# Shaping a minibinder against a bacterial amidase

The binder covers a patch of loops and adjoining helix on a bacterial N-acetylmuramoyl-L-alanine amidase, an enzyme that cleaves cell wall peptidoglycan. Every structure and outcome here is a prediction, with no measured affinity behind it.

Target sequence: MRKIDYIVVHCTGTYPYATVEGMKMHWKSLGWKNPGYHIVIRTDGSVVRLADNEEITNGVKGYNVKSLHVAYIGGIKRNGRPGCTLTEDQELSLATVLSQWSKKYPDAKIVGHRDLSPDADGDGVIEECEWVKQCPCFNVQDFLKTYNITHHGKD

Starting binder, 63 residues: NEEEREKLFQYLYEELQQILAQDDGESDEEALENFMRYLRNYLADQGEAYFEALEAFILEKLQ

Here is the predicted structure of the unmutated complex.
């Protein structure tokens, strides 16, 4: 069983209208043989399993060997800029997934994509492209408190 | 390959059509500009020739 240090919460960085098929086409165009996430959650809350938890997916460069990735489809507002598009149905499904994973991997730290940029200069500044800087476009720690999701991961 | 690129272009055009269907006061020209800006970030590995080809594909479809 893979040792999992991180459970990473994402948006897909797309308009909410994006489809799983469209994302697979994009990943294929990048030359990827594995998906970007283990689980993706559609705007209606339906949950799509893309990879078994023992498989490595391409969610965050440099972290993937020891990570699980869940994403909601969204993160781009109508004006083309990053923002929270999480629907109520997605929110409930995400809470369910995170509750299940926190129990299965009690030592894993649950974080948002934007929380994983290395601090290369030691100054606490995270430098990424515009949508990655905001992904998943909400505060994951506040979300965990709201849904009483406990994690015991160490820094 | 060219067939896979054309499928992706068709998919992206269909996503744009969903955006254009929104009743939010945004003009079609504004929506296309926003969409192309978004795509340059989402498909950041692609060069300008890709986006020029994509925009030409979209404009032909909108005729």
């Amino acid at each position: 069983m893979r040792k999992i240090d991180y459970i990473v919460v994402h948006c897909t960085g797309t308009y909410p209208y994006a489809t799983v098929e469209g994302m697979k086409m994009h990943w294929k165009s990048l030359g990827w043989k594995n998906p970007g996430y283990h689980i993706v959650i559609r705007t209606d809350g339906s949950v799509v399993r893309l990879a078994d938890n023992e498989e490595i997916t391409n969610g965050v460069k440099g972290y993937n060997v020891k990570s699980l990735h869940v994403a909601y489809i969204g993160g781009i507002k109508r004006n083309g800029r990053p923002g929270c598009t999480l629907t109520e149905d997605q929110e409930l499904s995400l809470a369910t997934v995170l509750s299940q994973w926190s129990k299965k991997y009690p030592d894993a730290k649950i974080v948002g994509h934007r929380d994983l940029s290395p601090d290369a200069d030691g100054d606490g500044v995270i430098e990424e492209c515009e949508w990655v800087k905001q992904c998943p476009c909400f505060n994951v720690q506040d979300f965990l408190k709201t849904y009483n999701i406990t994690h015991h991961g160490k820094d | 390959n060219e067939e896979e690129r054309e499928k992706l272009f068709q998919y992206l055009y269909e996503e744009l059509q969903q955006i254009l269907a929104q009743d939010d006061g945004e003009s079609d020209e504004e929506a296309l500009e926003n969409f192309m800006r978004y795509l340059r970030n989402y498909l950041a590995d692609q060069g300008e020739a890709y986006f020029e080809a994509l925009e030409a594909f979209i404009l032909e479809k909108l005729q």

Each trial mutates the running best, initially this starting design.

## The two helices and their connecting loop

Could Tyr11Phe with Tyr42Leu boost binding? On the binder's first helix, Tyr11 hydrogen-bonds to the target's Thr19 backbone and lies against Gly22 and Met25. On the second, Tyr42 covers the target's Gly13 and Thr14 and hydrogen-bonds to His26. No, predicted binding falls sharply, and no reliable pose emerges. Both hydroxyls are gone, but neither loss is isolated.

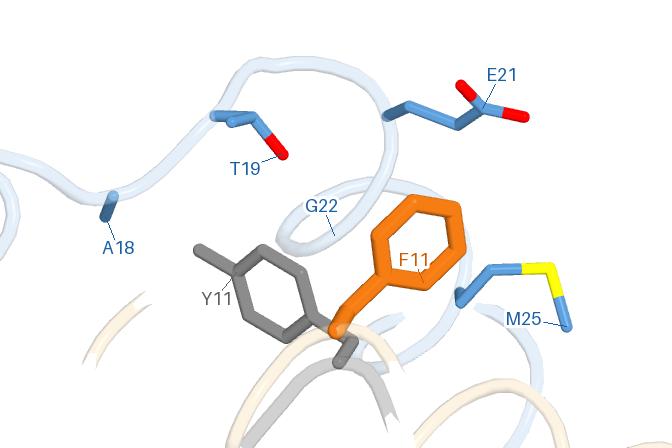
Tyr11Phe near target Thr19, Gly22 and Met25, with the old side chain gray, the new one orange and target residues blue. The close-ups each come from a single predicted structure, whose polar contacts are dashed; the text follows the consensus of the predictions, so the two can differ.

Does Glu15Lys, replacing a first-helix residue that rests on the target's Tyr15, compromise binding? Yes, severely: the prediction gives no dependable complex. A positive charge may be unwelcome beside this ring.

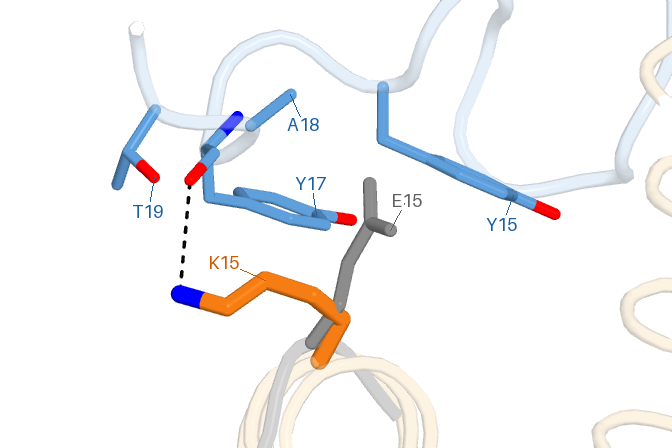
Glu15Lys with target Tyr15, Tyr17, Ala18 and Thr19.

Could Glu15Asp with Leu43Phe weaken the interaction? The glutamate touches the target's Tyr15, and the second-helix leucine its His26. Yes, it likely weakens greatly, again without a settled pose. Aspartate could be too short, or phenylalanine too bulky.

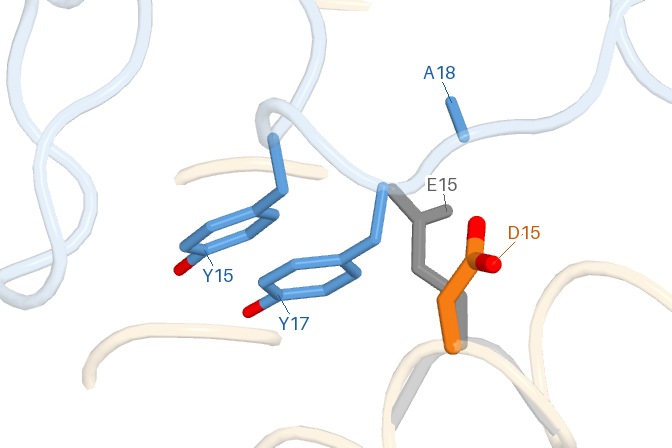
Glu15Asp with target Tyr15, Tyr17 and Ala18.

Should Asp24Ile with Arg37Asp bind worse than the running best? The binder's loop residue Asp24 lies against the target's Arg78, while Arg37 hydrogen-bonds to the target's Asn79 backbone. Yes, much worse, by prediction. The isoleucine only grazes Arg78 and the new aspartate finds no lasting partner. A fresh salt bridge from binder Asp23 to Arg78 apparently cannot compensate.

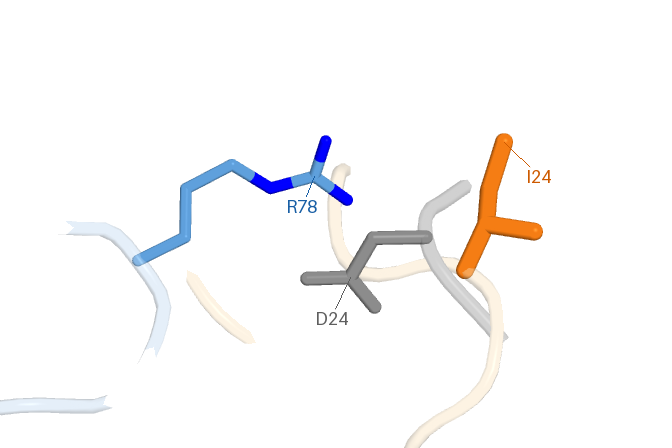
Asp24Ile with target Arg78.

What do Asp24Trp and Tyr42Thr do to affinity, replacing residues that meet the target's Arg78 and His26, respectively? They lower predicted affinity steeply. Both newcomers merely brush the target, and threonine may be too short to reach His26.

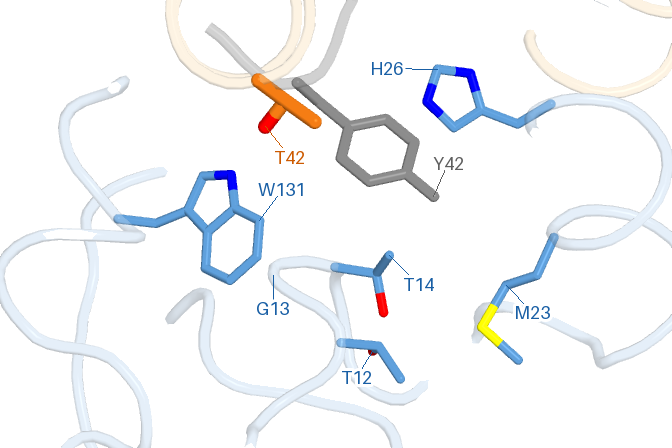
Tyr42Thr with target Gly13, Thr14, His26 and Trp131.

How do Ile19Val and Tyr42Leu alter recognition? The first-helix isoleucine sits against the target's Tyr15 and Tyr17, the tyrosine against Gly13, Thr14 and His26. Predicted recognition is essentially unchanged. Valine keeps both contacts, leucine still meets His26, and binder Leu8 gains the target's Met25 and His26. Tyr42 is thus replaceable here, casting suspicion on Tyr11Phe in the first trial.

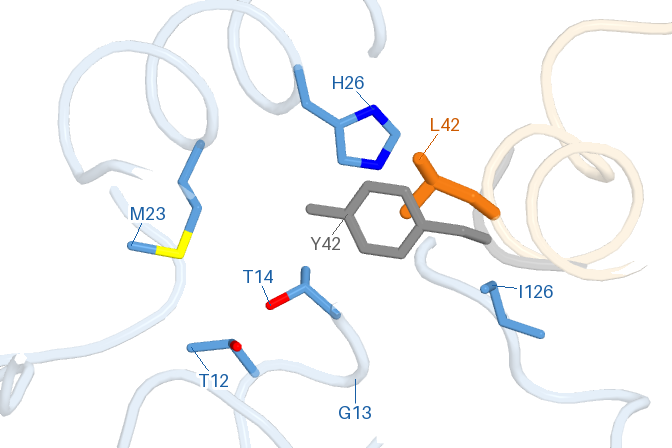
Tyr42Leu with target Gly13, Thr14 and His26.

Could Lys7Tyr with Tyr38Arg boost binding? Lys7, on the first helix, skims the target's Met25, while Tyr38, on the second, nestles against its Thr14, Tyr15 and Ile76. No, modelled binding drops drastically, leaving no credible pose. Putting a charge into that largely nonpolar site is a plausible cause, though the partner mutation may contribute.

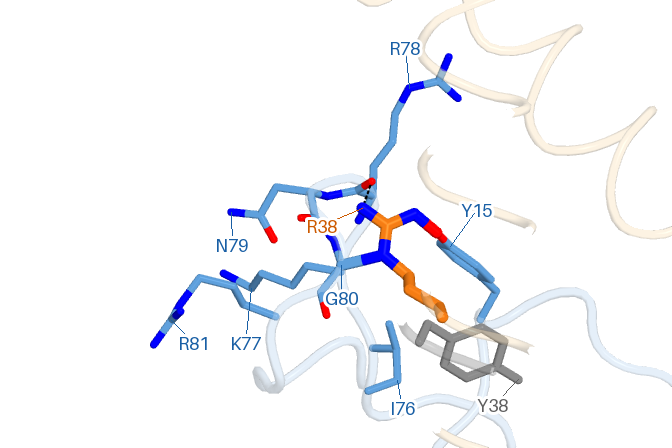
Tyr38Arg with target Tyr15, Ile76 and Arg78.

Does Gln18His with Glu26Asn compromise binding? The binder's Gln18 leans on the target's Tyr17, and its loop residue Glu26 lightly touches Arg78 and Asn79. Yes, predicted binding declines. Histidine retains Tyr17, but asparagine makes no stable contact. Removing a negative charge near Arg78 may be the cost.

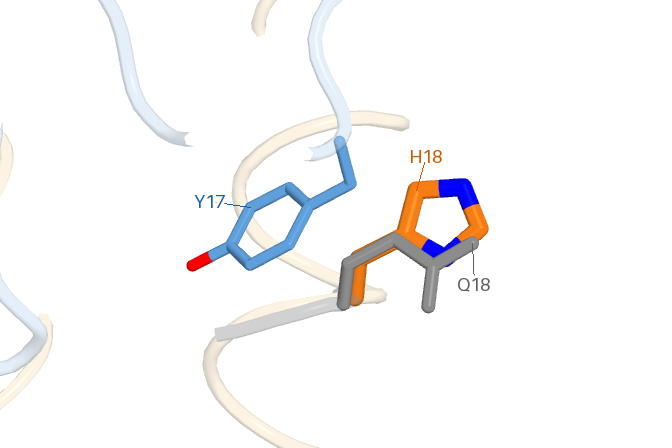
Gln18His with target Tyr17.

## The surface around the target's Thr14 and His26

Could Ile19Val with Tyr42Arg weaken the interaction, changing the residues on the target's tyrosine pair and on His26? Yes, it likely does. Valine holds its contacts, but arginine only skirts the surface, and binder Tyr11 loses its bond to target Thr19. Because the same valine was tolerated alongside Leu42, this comparison points to arginine as the poorer fit.

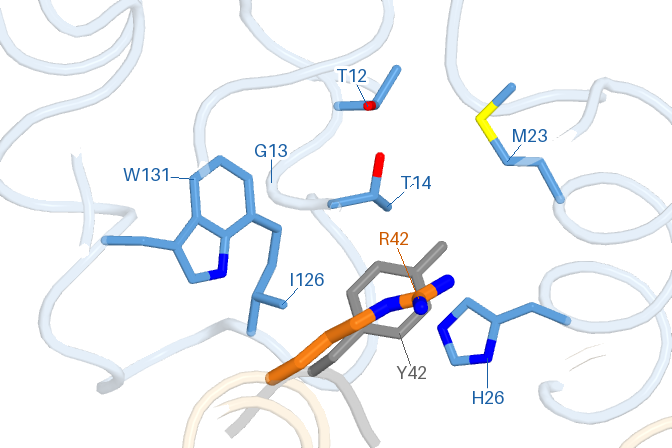
Tyr42Arg with target Gly13, Thr14, His26 and Trp131.

Should Glu15Leu, Gln22Ile, Asp24Trp and Tyr42Asn together bind worse? The original residues meet the target's Tyr15, Tyr17, Arg78 and His26, respectively, with Gln22 and Tyr42 making hydrogen bonds. Yes, predicted binding is weaker. Leucine shifts to Tyr17, isoleucine cannot keep the bond to that ring, and tryptophan and asparagine scarcely engage. Any of these could contribute.

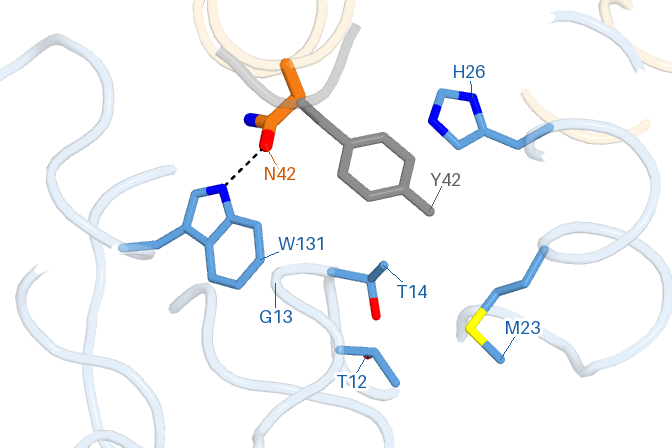
Tyr42Asn with target Gly13, Thr14, His26 and Trp131.

What does Tyr38Trp, at the site formed by the target's Thr14, Tyr15 and Ile76, do to affinity? It raises predicted affinity and becomes the running best. Tryptophan keeps all three contacts and adds a hydrogen bond to the target's Gly13 backbone. Its broader ring probably fills the site better while offering an NH donor. Nearby, binder Leu8 and Gln46 gain contacts as Leu43 and Asp45 lose theirs.

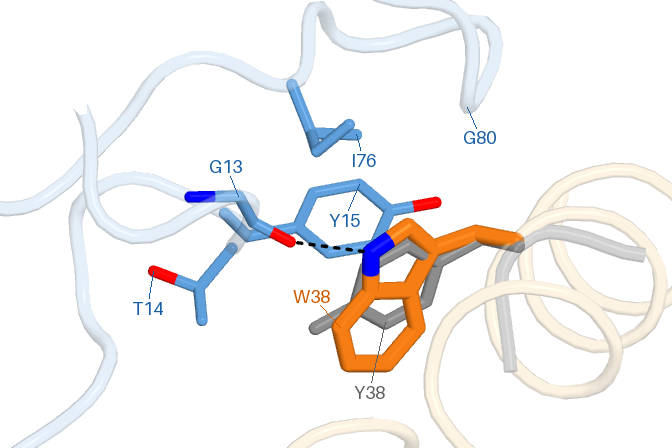
Tyr38Trp with target Gly13, Thr14, Tyr15 and Ile76.

## The rim and the aromatic center

How do Asp24Glu and Asn41Arg alter recognition? The binder's Asp24 now forms a salt bridge with the target's Arg78, while second-helix Asn41 grazes Cys129 and Glu130. Predicted recognition worsens. Glu24 bonds to Arg78 only through its backbone, binder Glu26 takes over the salt bridge, and Arg41 finds no steady partner. The longer acid may fit the loop less well.

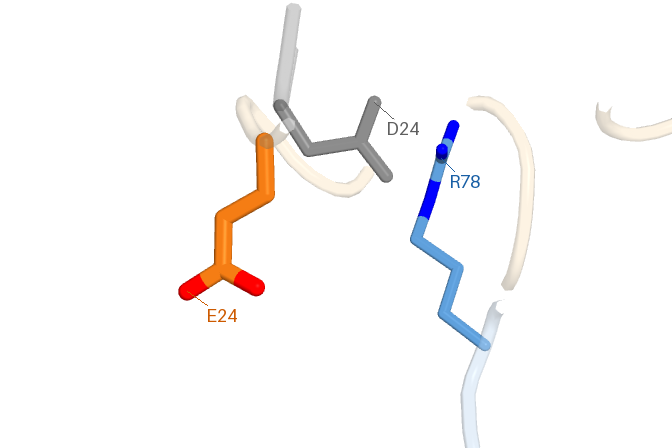
Asp24Glu with target Arg78.

Could Lys7Gln, Gln18Met, Ile19Met and Tyr42Leu boost binding? The first two original residues brush the target's Met25 and Tyr17, Ile19 meets both target tyrosines, and Tyr42 covers Thr14 and His26. No, predicted binding is far weaker, with no trustworthy pose. Leu42 was tolerated earlier, but before Trp38 arrived, so the cause remains unresolved.

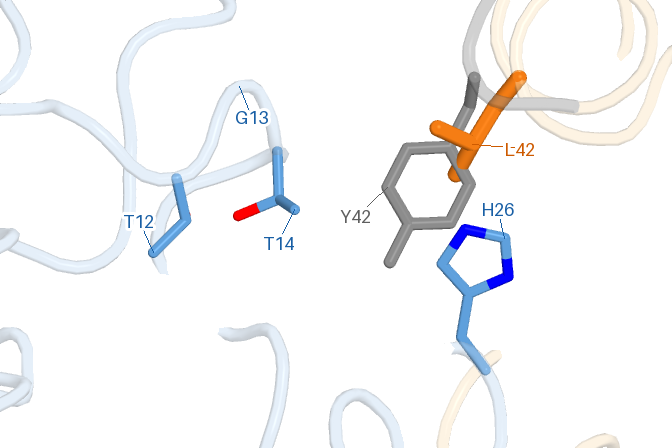
Tyr42Leu with target Thr12, Gly13, Thr14 and His26.

Does Phe35Ile with Trp38Asn compromise binding? Both second-helix rings press on the target's Tyr15, and tryptophan also bonds to Gly13. Yes, predicted binding suffers badly. Isoleucine hardly reaches Tyr15, while asparagine keeps Tyr15 and Ile76 but loses Gly13 and Thr14. Shrinking both side chains probably leaves the center underfilled.

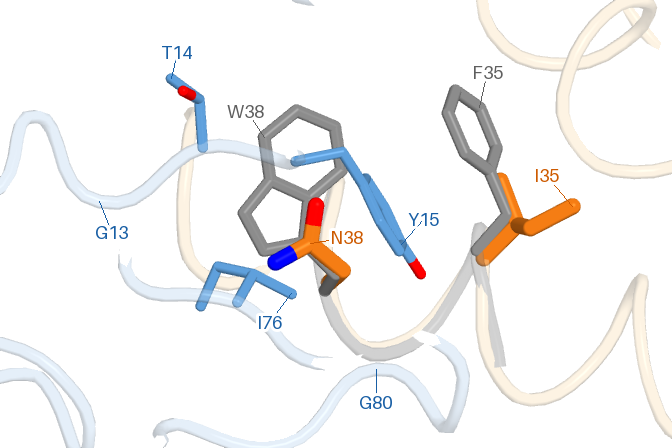
Trp38Asn and Phe35Ile with target Gly13, Thr14, Tyr15 and Ile76.

Could Glu15Met with Gln46Asn weaken the interaction? Glu15 now only skims the target's Tyr15, Tyr17 and Ala18, while second-helix Gln46 bonds to Ser29 and touches Leu30. Unlikely; the pair should strengthen it, and both mutations carry forward. Methionine settles against Tyr15 and Ala18, and asparagine keeps the old contacts while adding a bond to His26. A flexible nonpolar chain plausibly suits the aromatic patch, though the credit cannot be divided.

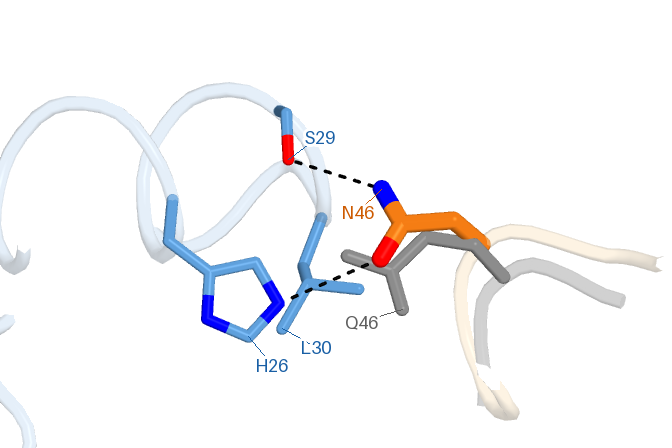
Gln46Asn with target His26, Ser29 and Leu30.

Should Gln22Asn, Ala31Leu, Asn41Arg and Leu43Thr together bind worse? Binder Gln22 rests on the target's Tyr17, second-helix Ala31 has no regular partner, Asn41 grazes Cys129 and Trp131, and Leu43 brushes His26. No, they should bind better, and all four enter the running best. Asn22 bonds to Tyr17 and, through its backbone, to Arg78. Leu31 lies against Arg78, Arg41 forms a salt bridge with Glu130, and Thr43 stays marginal. These gains seem to outweigh hydrogen bonds lost by binder Arg37 and Tyr42. Arg41 had no partner earlier, so its role appears to depend on context.

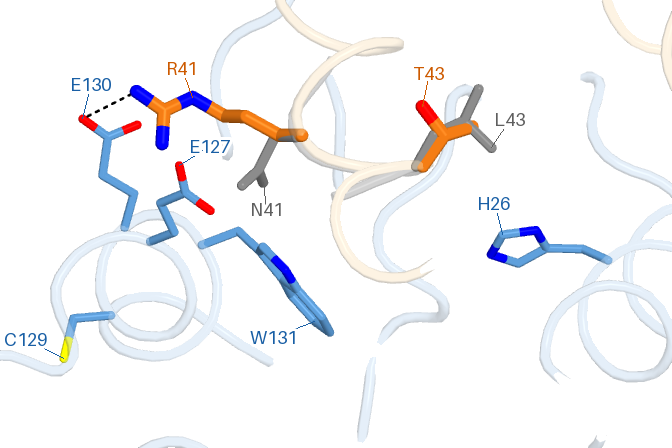
Asn41Arg and Leu43Thr with target His26, Cys129, Glu130 and Trp131.

What do Glu4Asn, Gln18Ser, Phe35Tyr and Arg41His do to affinity? Glu4 and Arg41 form salt bridges with the target's Lys28 and Glu130, while Gln18 and Phe35 touch its Tyr17 and Tyr15. Nothing meaningful; predicted affinity holds steady, and the running best stays. Asn4 bonds to the target's Met25 backbone, His41 rests on Trp131, and the other two keep their partners. These contacts, with restored bonds from binder Arg37 and Tyr42, may offset the lost salt bridges.

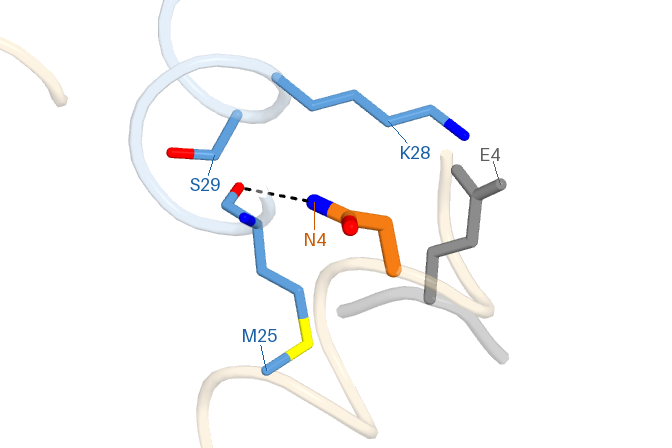
Glu4Asn with target Met25, Lys28 and Ser29.

## The interface as a whole

The best design carries Glu15Met, Gln22Asn, Ala31Leu, Tyr38Trp, Asn41Arg, Leu43Thr and Gln46Asn. It is predicted to bind far better than the start, with a confidently modelled interface.

Final binder: NEEEREKLFQYLYEMLQQILANDDGESDEELLENFMRWLRRYTADNGEAYFEALEAFILEKLQ

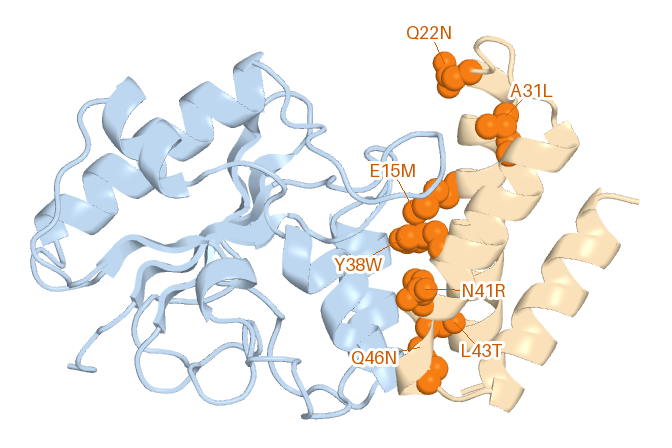
The final complex, with the target pale blue, the binder pale orange and side chains that differ from the start as orange spheres.

The predictions favor a large aromatic at binder position 38, ideally tryptophan, covering the target's Thr14, Tyr15 and Ile76 and bonding to Gly13. This is the only gain traced to a single mutation. Around the target's Tyr15 and Tyr17, they favor a ring at binder position 35, isoleucine or valine at 19, and methionine at 15. Binder Tyr11 appears worth keeping for its bond to Thr19, and position 42 suits tyrosine, or in one setting leucine, against His26.

At the rim, the favored design uses short amides at 22 and 46 to bond with the target's Tyr17 and Ser29, and places Leu31 and an acidic loop beside Arg78. Its salt bridges to Lys28 and Glu130 appear replaceable.

The predictions argue most clearly against lysine at binder position 15 and arginine at 42. With less certainty, since other mutations came along, they also discourage small polar residues at 42, losing the ring at 38, and replacing Asp24.